Interviewer: What surface of the target does the binder cover?

Designer: A largely hydrophobic helical patch, rich in methionine and phenylalanine, and the loops beside it. The target is a bacterial putative zinc ribbon domain-containing protein, and the binder is a nanobody. All structures and binding effects here are computed, not measured.

Interviewer: Both chains are numbered sequentially, with no antibody scheme.

The target is MDKSYKNCQSCGMPMKKDPNKGGTNSDGTKSLLYCSYCYCNGKFTQPDFTVNEMKNFCKGKMKEMGFPGFLAGIFTSGIPKLERWKKQ

The starting nanobody is QVQLQESGGGSVQAGGSLRLSCVASGSDFSSKYYDWYRQAPGKQRELVAGITNTLITAYGDFVKGRFTISRDNAKNTVYLQMDSLKPEDTAVYYCAAIEGDGLWPVDMYWGHGTQVTVSS

Here is the predicted structure of the unmutated complex.
């Protein structure tokens, strides 16, 4: 199944909102899974984050954007299902 | 694009009730999240109530069970039932719509507001 990911499979942000149109693989090609804020040169920029640390980071960003905390919690509840976190 | 039109504001005596309505136009009412905010003169806008597309609700601490948010997807309308009104509830009440892509909020749209005045 060739599945197109519209959201970063690390943090959940929409890939079309990434100004760099994806992170970079180790061979310099663009990632089809991860945004440039999360993935560079074949590695996660936050390699030691737990899934809960990613959730808390994303909640903070959503609150900075002006969204209420209860919605930030609901949106970030989907992060554990993303490809980066599925085996945790 | 979403346009929001609030109605149902007005003047009421303390202890009274009002029901605010927010009619949404544009695409896909049922997939969006809706909030009511309020702003009194000289104060910051504060969340009153929110409702998700799966009917999960939340309320500001000051509400203390007096207000109820609901939605009717067939009528593209969000409601705020306000009971036991107090003079400190006097404010302009705003409807807001939040569009998300399932994982992140993408856009937020605001109505023009409706005045609620509660006299003692």
């Amino acid at each position: 199944m060739d599945k197109s990911y519209k959201n970063c499979q690390s943090c959940g942000m929409p890939m079309k909102k990434d100004p760099n149109k994806g992170g970079t693989n180790s061979d310099g090609t663009k990632s089809l899974l991860y945004c440039s804020y999360c993935y560079c040169n074949g590695k996660f920029t936050q390699p030691d984050f737990t899934v809960n640390e990613m959730k808390n980071f994303c909640k903070g960003k959503m609150k900075e954007m002006g969204f209420p905390g209860f919605l930030a919690g609901i949106f970030t509840s989907g992060i554990p299902k993303l490809e980066r976190w599925k085996k945790q | 694009q979403v346009q929001l039109q609030e109605s149902g504001g007005g003047s009421v005596q303390a202890g009274g009730s009002l029901r605010l309505s927010c009619v949404a136009s544009g695409s896909d009412f049922s997939s969006k999240y809706y909030d009511w905010y309020r702003q009194a003169p000289g104060k910051q806008r504060e969340l009153v109530a929110g409702i998700t597309n799966t009917l999960i609700t939340a309320y500001g601490d000051f509400v203390k069970g007096r207000f109820t948010i609901s939605r009717d997807n067939a009528k593209n309308t969000v409601y705020l039932q306000m009971d036991s009104l107090k003079p400190e509830d006097t404010a302009v009440y705003y409807c807001a719509a939040i569009e998300g892509d399932g994982l992140w909020p993408v856009d937020m749209y605001w109505g023009h507001g409706t005045q609620v005045t509660v006299s003692s």

The first round is L103->V, in CDR3, where the leucine rests against the target's N7, G12 and G78. Does predicted binding rise?

Designer: No, it falls. Valine keeps G12 and finds I79 but loses N7 and G78, probably because it is too short to span them. We keep the starting design as the parent, our best so far.

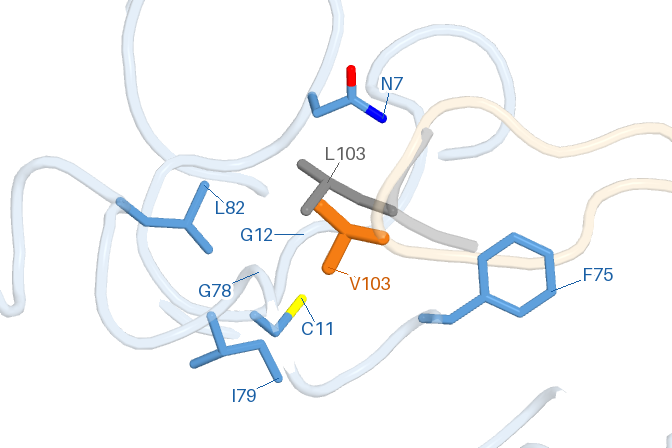
L103->V near the target's N7, G12, G78 and I79, with the old side chain gray, the new one orange and target residues blue. Each close-up shows one of several predicted models, with close polar atoms joined by dashes; the description keeps to bonds found in a majority of the models.

Interviewer: Say we put in M108->R, where the CDR3 methionine lies against the target's F67. Predicted gain, loss or no real change?

Designer: No real change. Arginine keeps F67 and hydrogen-bonds to the target's G66 backbone, perhaps only repaying the cost of shedding water. The parent stays.

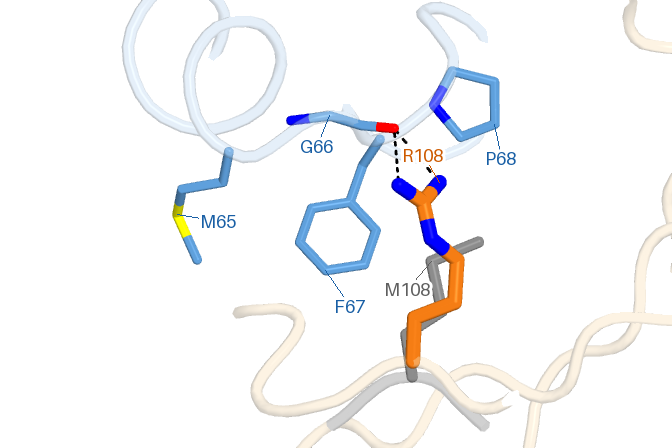
M108->R beside the target's G66 and F67.

Interviewer: Next is A58->S/L103->G/P105->Y. A58 in CDR2 meets the target's F70, L103 its N7, G12 and G78, and P105 in CDR3 its M62, F67 and F75. Does this compromise predicted binding?

Designer: Yes, severely, with no reliable placement of the nanobody. Losing both leucine's bulk and proline's rigidity may unsettle CDR3, but the edits can't be separated.

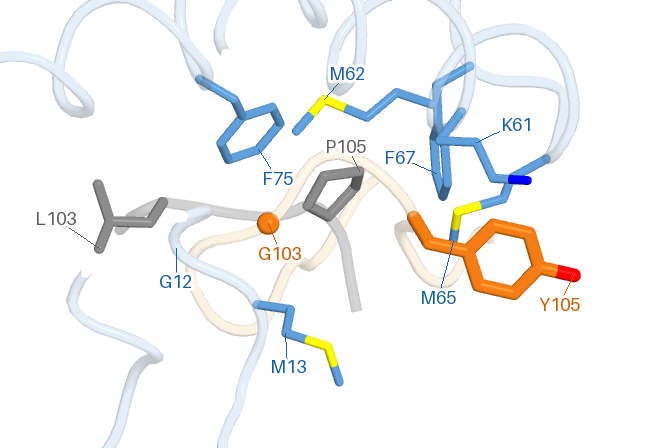
P105->Y and L103->G laid onto the parent's pose, near the target's G12, M62, F67 and F75.

Interviewer: Does predicted binding rise with L103->I, again at the target's N7, G12 and G78?

Designer: No, it falls. Isoleucine trades N7 for I79, while the binder's D101 picks up the target's P14. Like valine, it branches next to the backbone, which may fit poorly here.

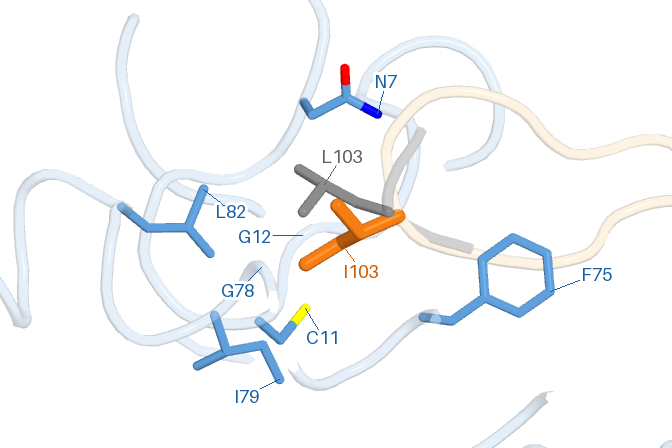
L103->I among the target's N7, G12, G78 and I79.

Interviewer: Suppose we make Y33->L/I51->L/G102->N. Y33 in CDR1 sits against the target's L71 and F75, while I51 in CDR2 grazes F70 and G102 in CDR3 grazes F75. Predicted gain, loss or neither?

Designer: A large loss, and the complex becomes uncertain. Removing the tyrosine ring is a plausible cause, though the other edits may contribute.

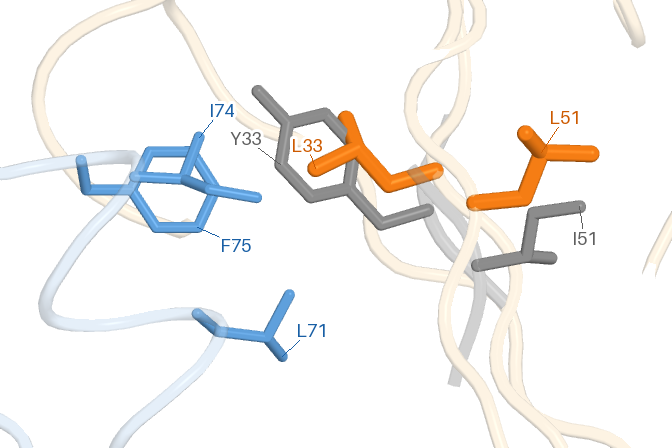
Y33->L and I51->L with the target's L71, I74 and F75.

Interviewer: Take D35->F/I98->L/P105->W. D35 in CDR1 skims the target's P68, F70 and L71, I98 in CDR3 meets F67 and L71, and P105 meets M62, F67 and F75. Does predicted binding suffer?

Designer: Yes, heavily, leaving no trustworthy arrangement. The added aromatic rings may overcrowd the interface.

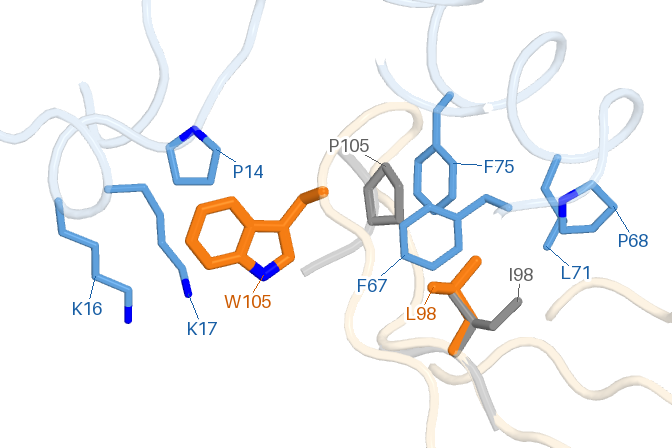
P105->W and I98->L laid onto the parent's pose, near the target's F67, L71 and F75.

Interviewer: What about L103->G/V106->T? L103 covers the target's N7, G12 and G78, and V106 in CDR3 brushes P14 and K17. Does predicted binding rise?

Designer: No, it drops sharply, with no dependable pose. Glycine removes the side chain and loosens the loop, a likely cause, though it isn't tested alone.

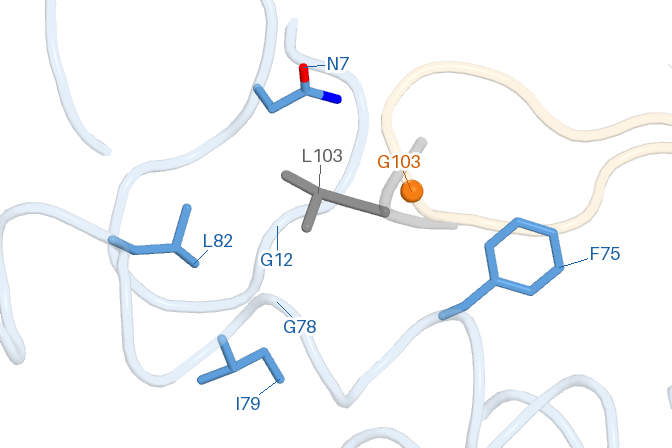
L103->G near the target's N7, G12 and G78.

Interviewer: Say we combine D35->N/L103->Y/M108->R. D35 skims the target's P68, F70 and L71, L103 meets N7, G12 and G78, and M108 meets F67. Predicted gain, loss or neither?

Designer: A gain, and this becomes the parent. N35 stays marginal, Y103 keeps leucine's contacts and adds L82, and R108 bonds to the G66 backbone. The arginine made little difference alone, so tyrosine's reach or the charge removed at 35 may matter more.

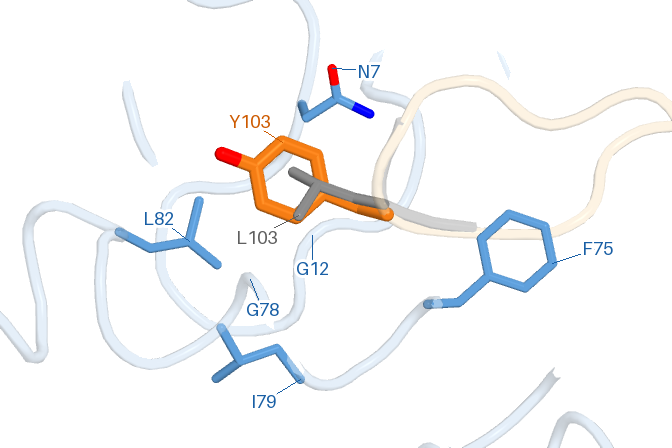
L103->Y among the target's N7, G12, G78 and L82.

Interviewer: G50 in CDR2 only just reaches the target's F70. Does G50->D compromise predicted binding?

Designer: No, it's an improvement, and the new parent. Aspartate settles against P68 and F70, and the binder's I56 gains F70, although its W104 loses the target's M65. A charge is surprising beside such nonpolar residues, so the likely benefit is filled space.

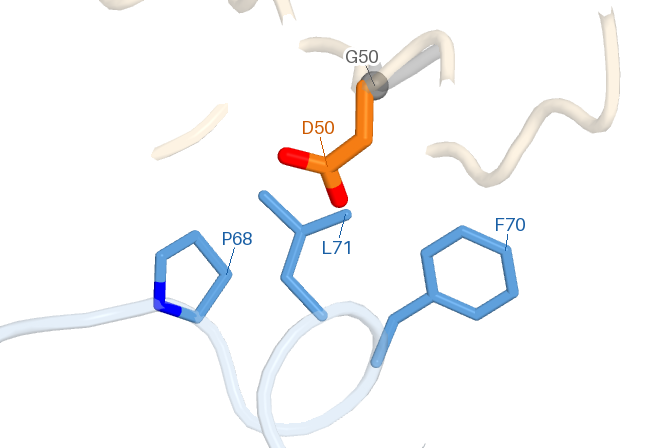
G50->D beside the target's P68, F70 and L71.

Interviewer: Now Y33->W/I98->T. Y33 contacts the target's L71 and F75, and I98 currently contacts F67 and F75. Does predicted binding rise?

Designer: No, it falls steeply, and the pose is unresolved. Tryptophan may be too large, or threonine too small and polar for the phenylalanines.

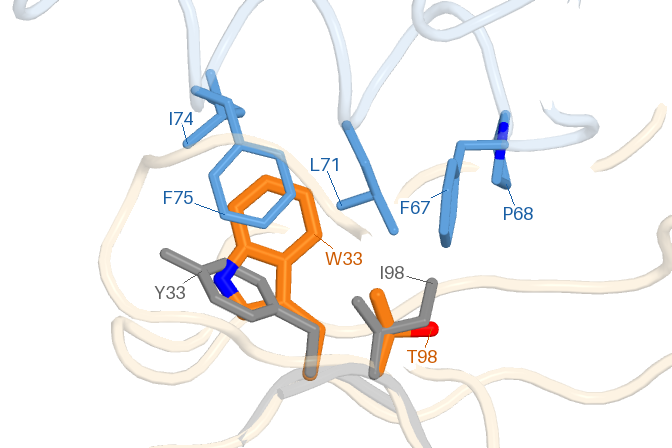
Y33->W and I98->T laid onto the parent's pose, near the target's F67, L71 and F75.

Interviewer: Say we revert with Y103->L, where tyrosine touches the target's N7, G12, G78 and L82. Predicted gain, loss or neither?

Designer: A loss. Leucine keeps the others but misses L82, suggesting that tyrosine's reach helps in this parent. Y103 stays.

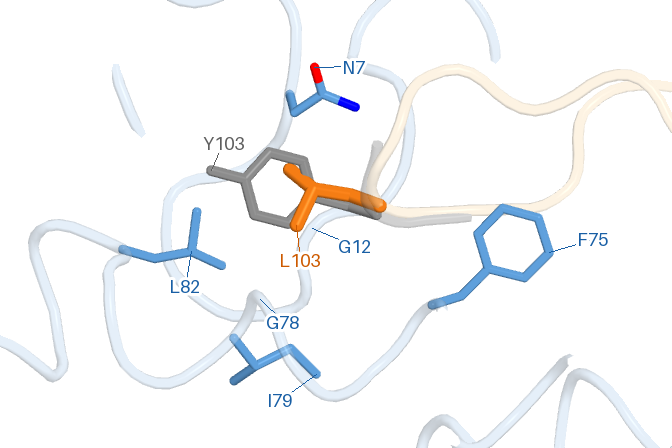
Y103->L near the target's N7, G12, G78 and L82.

Interviewer: I56 in CDR2 leans on the target's F70. Does I56->Y compromise predicted binding?

Designer: No, it roughly matches the parent, which we keep. Tyrosine hardly reaches F70, so that contact seems dispensable.

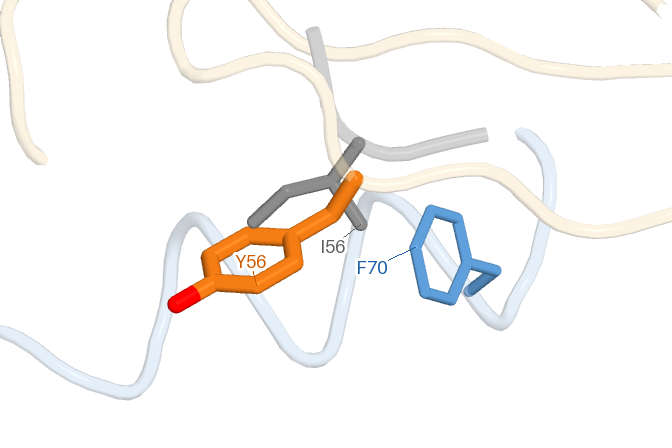
I56->Y beside the target's F70.

Interviewer: Does predicted binding rise with Y33->R, replacing the ring against the target's L71 and F75?

Designer: No, it plunges, with no credible placement. This lone edit shows that position 33 matters, probably because a flexible, charged chain can't replace a ring on that hydrophobic surface.

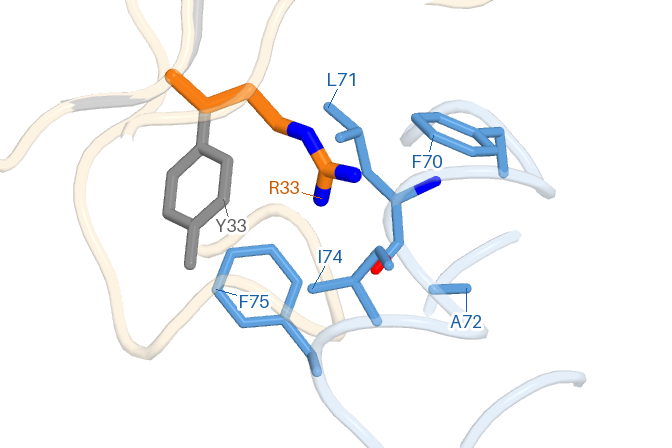
Y33->R laid onto the parent's pose, near the target's L71, I74 and F75.

Interviewer: Suppose we make I56->M/P105->L/V106->E. I56 meets the target's F70, P105 meets M62, F67 and F75, and V106 brushes P14 and K17. Predicted gain, loss or neither?

Designer: A large loss, without a reliable pose. Every variant replacing P105 has fared this way, hinting that proline shapes the loop, but each carries other edits.

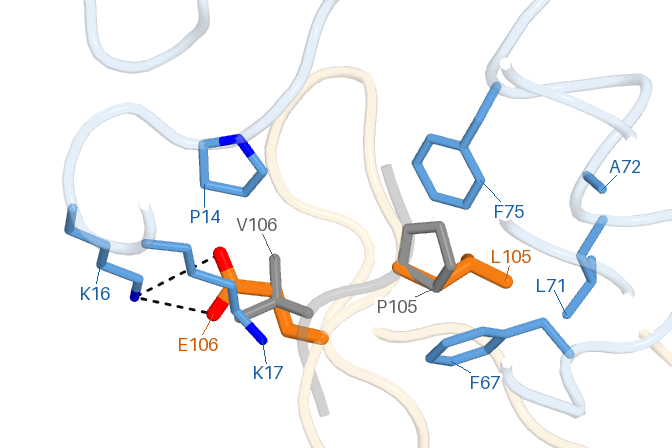
P105->L and V106->E near the target's P14, K17, F67 and F75.

Interviewer: Consider D101->E/Y103->L. D101 in CDR3 hydrogen-bonds to the target's N7, and Y103 touches N7, G12, G78 and L82. Does this compromise predicted binding?

Designer: No, it improves it and becomes the parent. E101 leaves N7 for P14 and a salt bridge with K16. L103 makes a backbone-to-backbone hydrogen bond with G12 and contacts G78, I79 and L82, while the binder's W104 regains M65 and loses P14. Leucine alone was a loss, so changing 101 apparently lets the loop reseat.

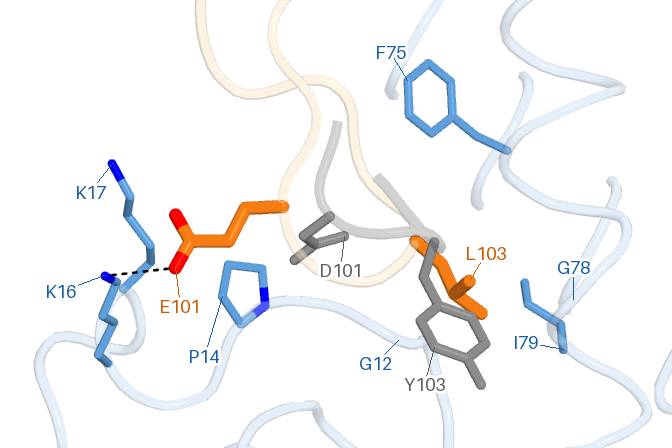
D101->E and Y103->L with the target's G12, P14, K16, G78 and I79.

Interviewer: D50 now fits against the target's P68, F70 and L71. Does predicted binding rise with D50->E?

Designer: No, it falls a long way. Glutamate loses L71, and the binder's I98 loses the target's F75. With the charge unchanged, the extra length is the likely problem in a tight space.

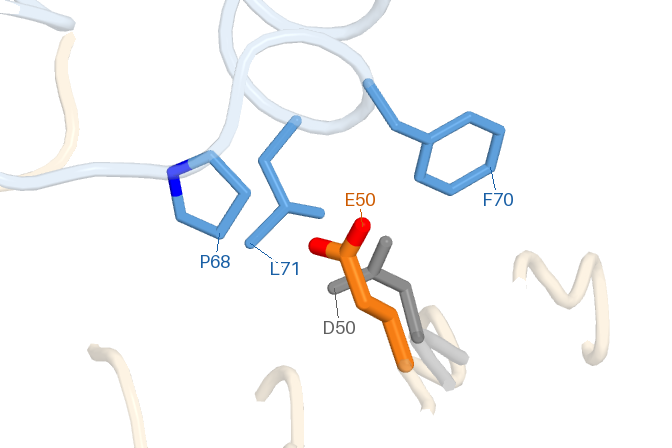
D50->E beside the target's P68, F70 and L71.

Interviewer: Say we make D50->W/I98->M/W104->K. D50 meets the target's P68, F70 and L71, and I98 meets F67 and F75. W104 in CDR3 bonds to the C11 backbone amid G12, M13, C58, K61, M62 and M65. Predicted gain, loss or neither?

Designer: A large loss, with the complex left uncertain. Lysine is a poor substitute for a ring among methionines, but crowding at 50 could also explain it.

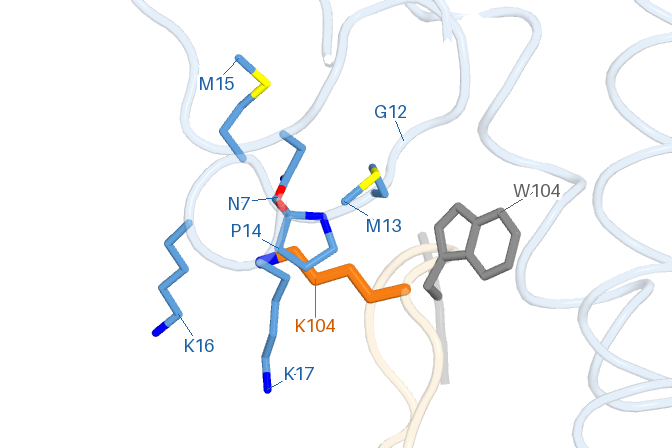
W104->K laid onto the parent's pose, near the target's G12, M13 and P14.

Interviewer: E101 touches the target's P14 and pairs with K16. Does E101->S compromise predicted binding?

Designer: No, it's about level, and we keep the parent. Serine retains P14 without the salt bridge, so that bridge seems to add little. The earlier gain may owe more to removing aspartate and its bond to N7.

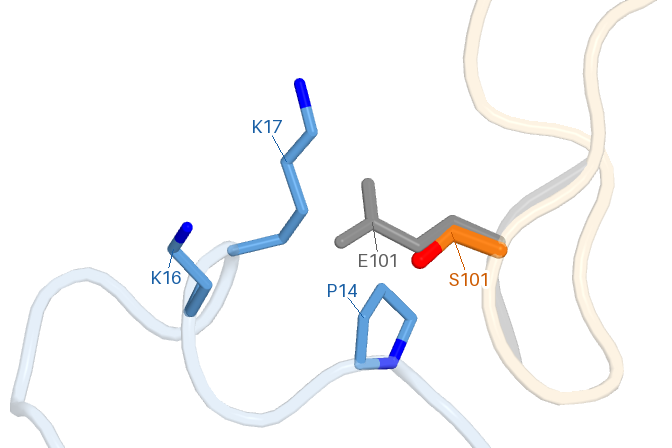
E101->S near the target's P14 and K16.

Interviewer: Take D50->N/A58->Q/R108->V. D50 meets the target's P68, F70 and L71, A58 meets F70, and R108 touches F67 and bonds to the G66 backbone. Does predicted binding rise?

Designer: No, it drops greatly, and no pose is convincing. Glutamine may crowd F70, but any of these edits could be responsible.

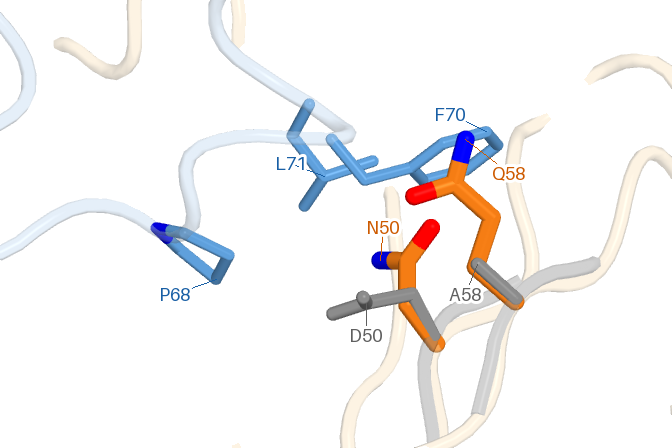
D50->N and A58->Q laid onto the parent's pose, near the target's P68, F70 and L71.

Interviewer: Which design is best overall?

Designer: The one carrying D35->N/G50->D/D101->E/M108->R, with leucine back at 103. Its predicted binding is far better than the start's, and its interface is modelled with confidence.

Its sequence is QVQLQESGGGSVQAGGSLRLSCVASGSDFSSKYYNWYRQAPGKQRELVADITNTLITAYGDFVKGRFTISRDNAKNTVYLQMDSLKPEDTAVYYCAAIEGEGLWPVDRYWGHGTQVTVSS

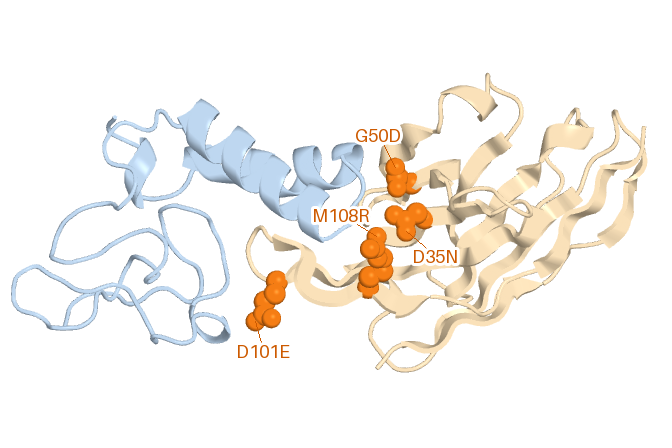
The final complex, with the target pale blue, the binder pale orange and side chains that differ from the start as orange spheres.

Interviewer: So what does this target want from a binder?

Designer: The predictions favor a hydrophobic core. The binder's Y33 covers the target's L71 and F75, I98 and P105 meet F67 and F75, and W104 sits among the methionines while bonding to the C11 backbone. Of these, only Y33 is tested alone.

Around that core, they favor aspartate at binder position 50, beside the target's P68, F70 and L71. At 103, the preference depends on the neighbor: tyrosine beats leucine alongside D101, but leucine with E101 does better still. There is some latitude elsewhere, with glutamate or serine at 101, isoleucine or tyrosine at 56, and methionine or arginine at 108.

They argue against arginine at 33, glutamate at 50, and valine or isoleucine at 103, at least beside D101. More tentatively, they discourage glycine at 103 and replacing I98, W104 or P105. Close fit appears to count for more here than an added hydrogen bond or salt bridge.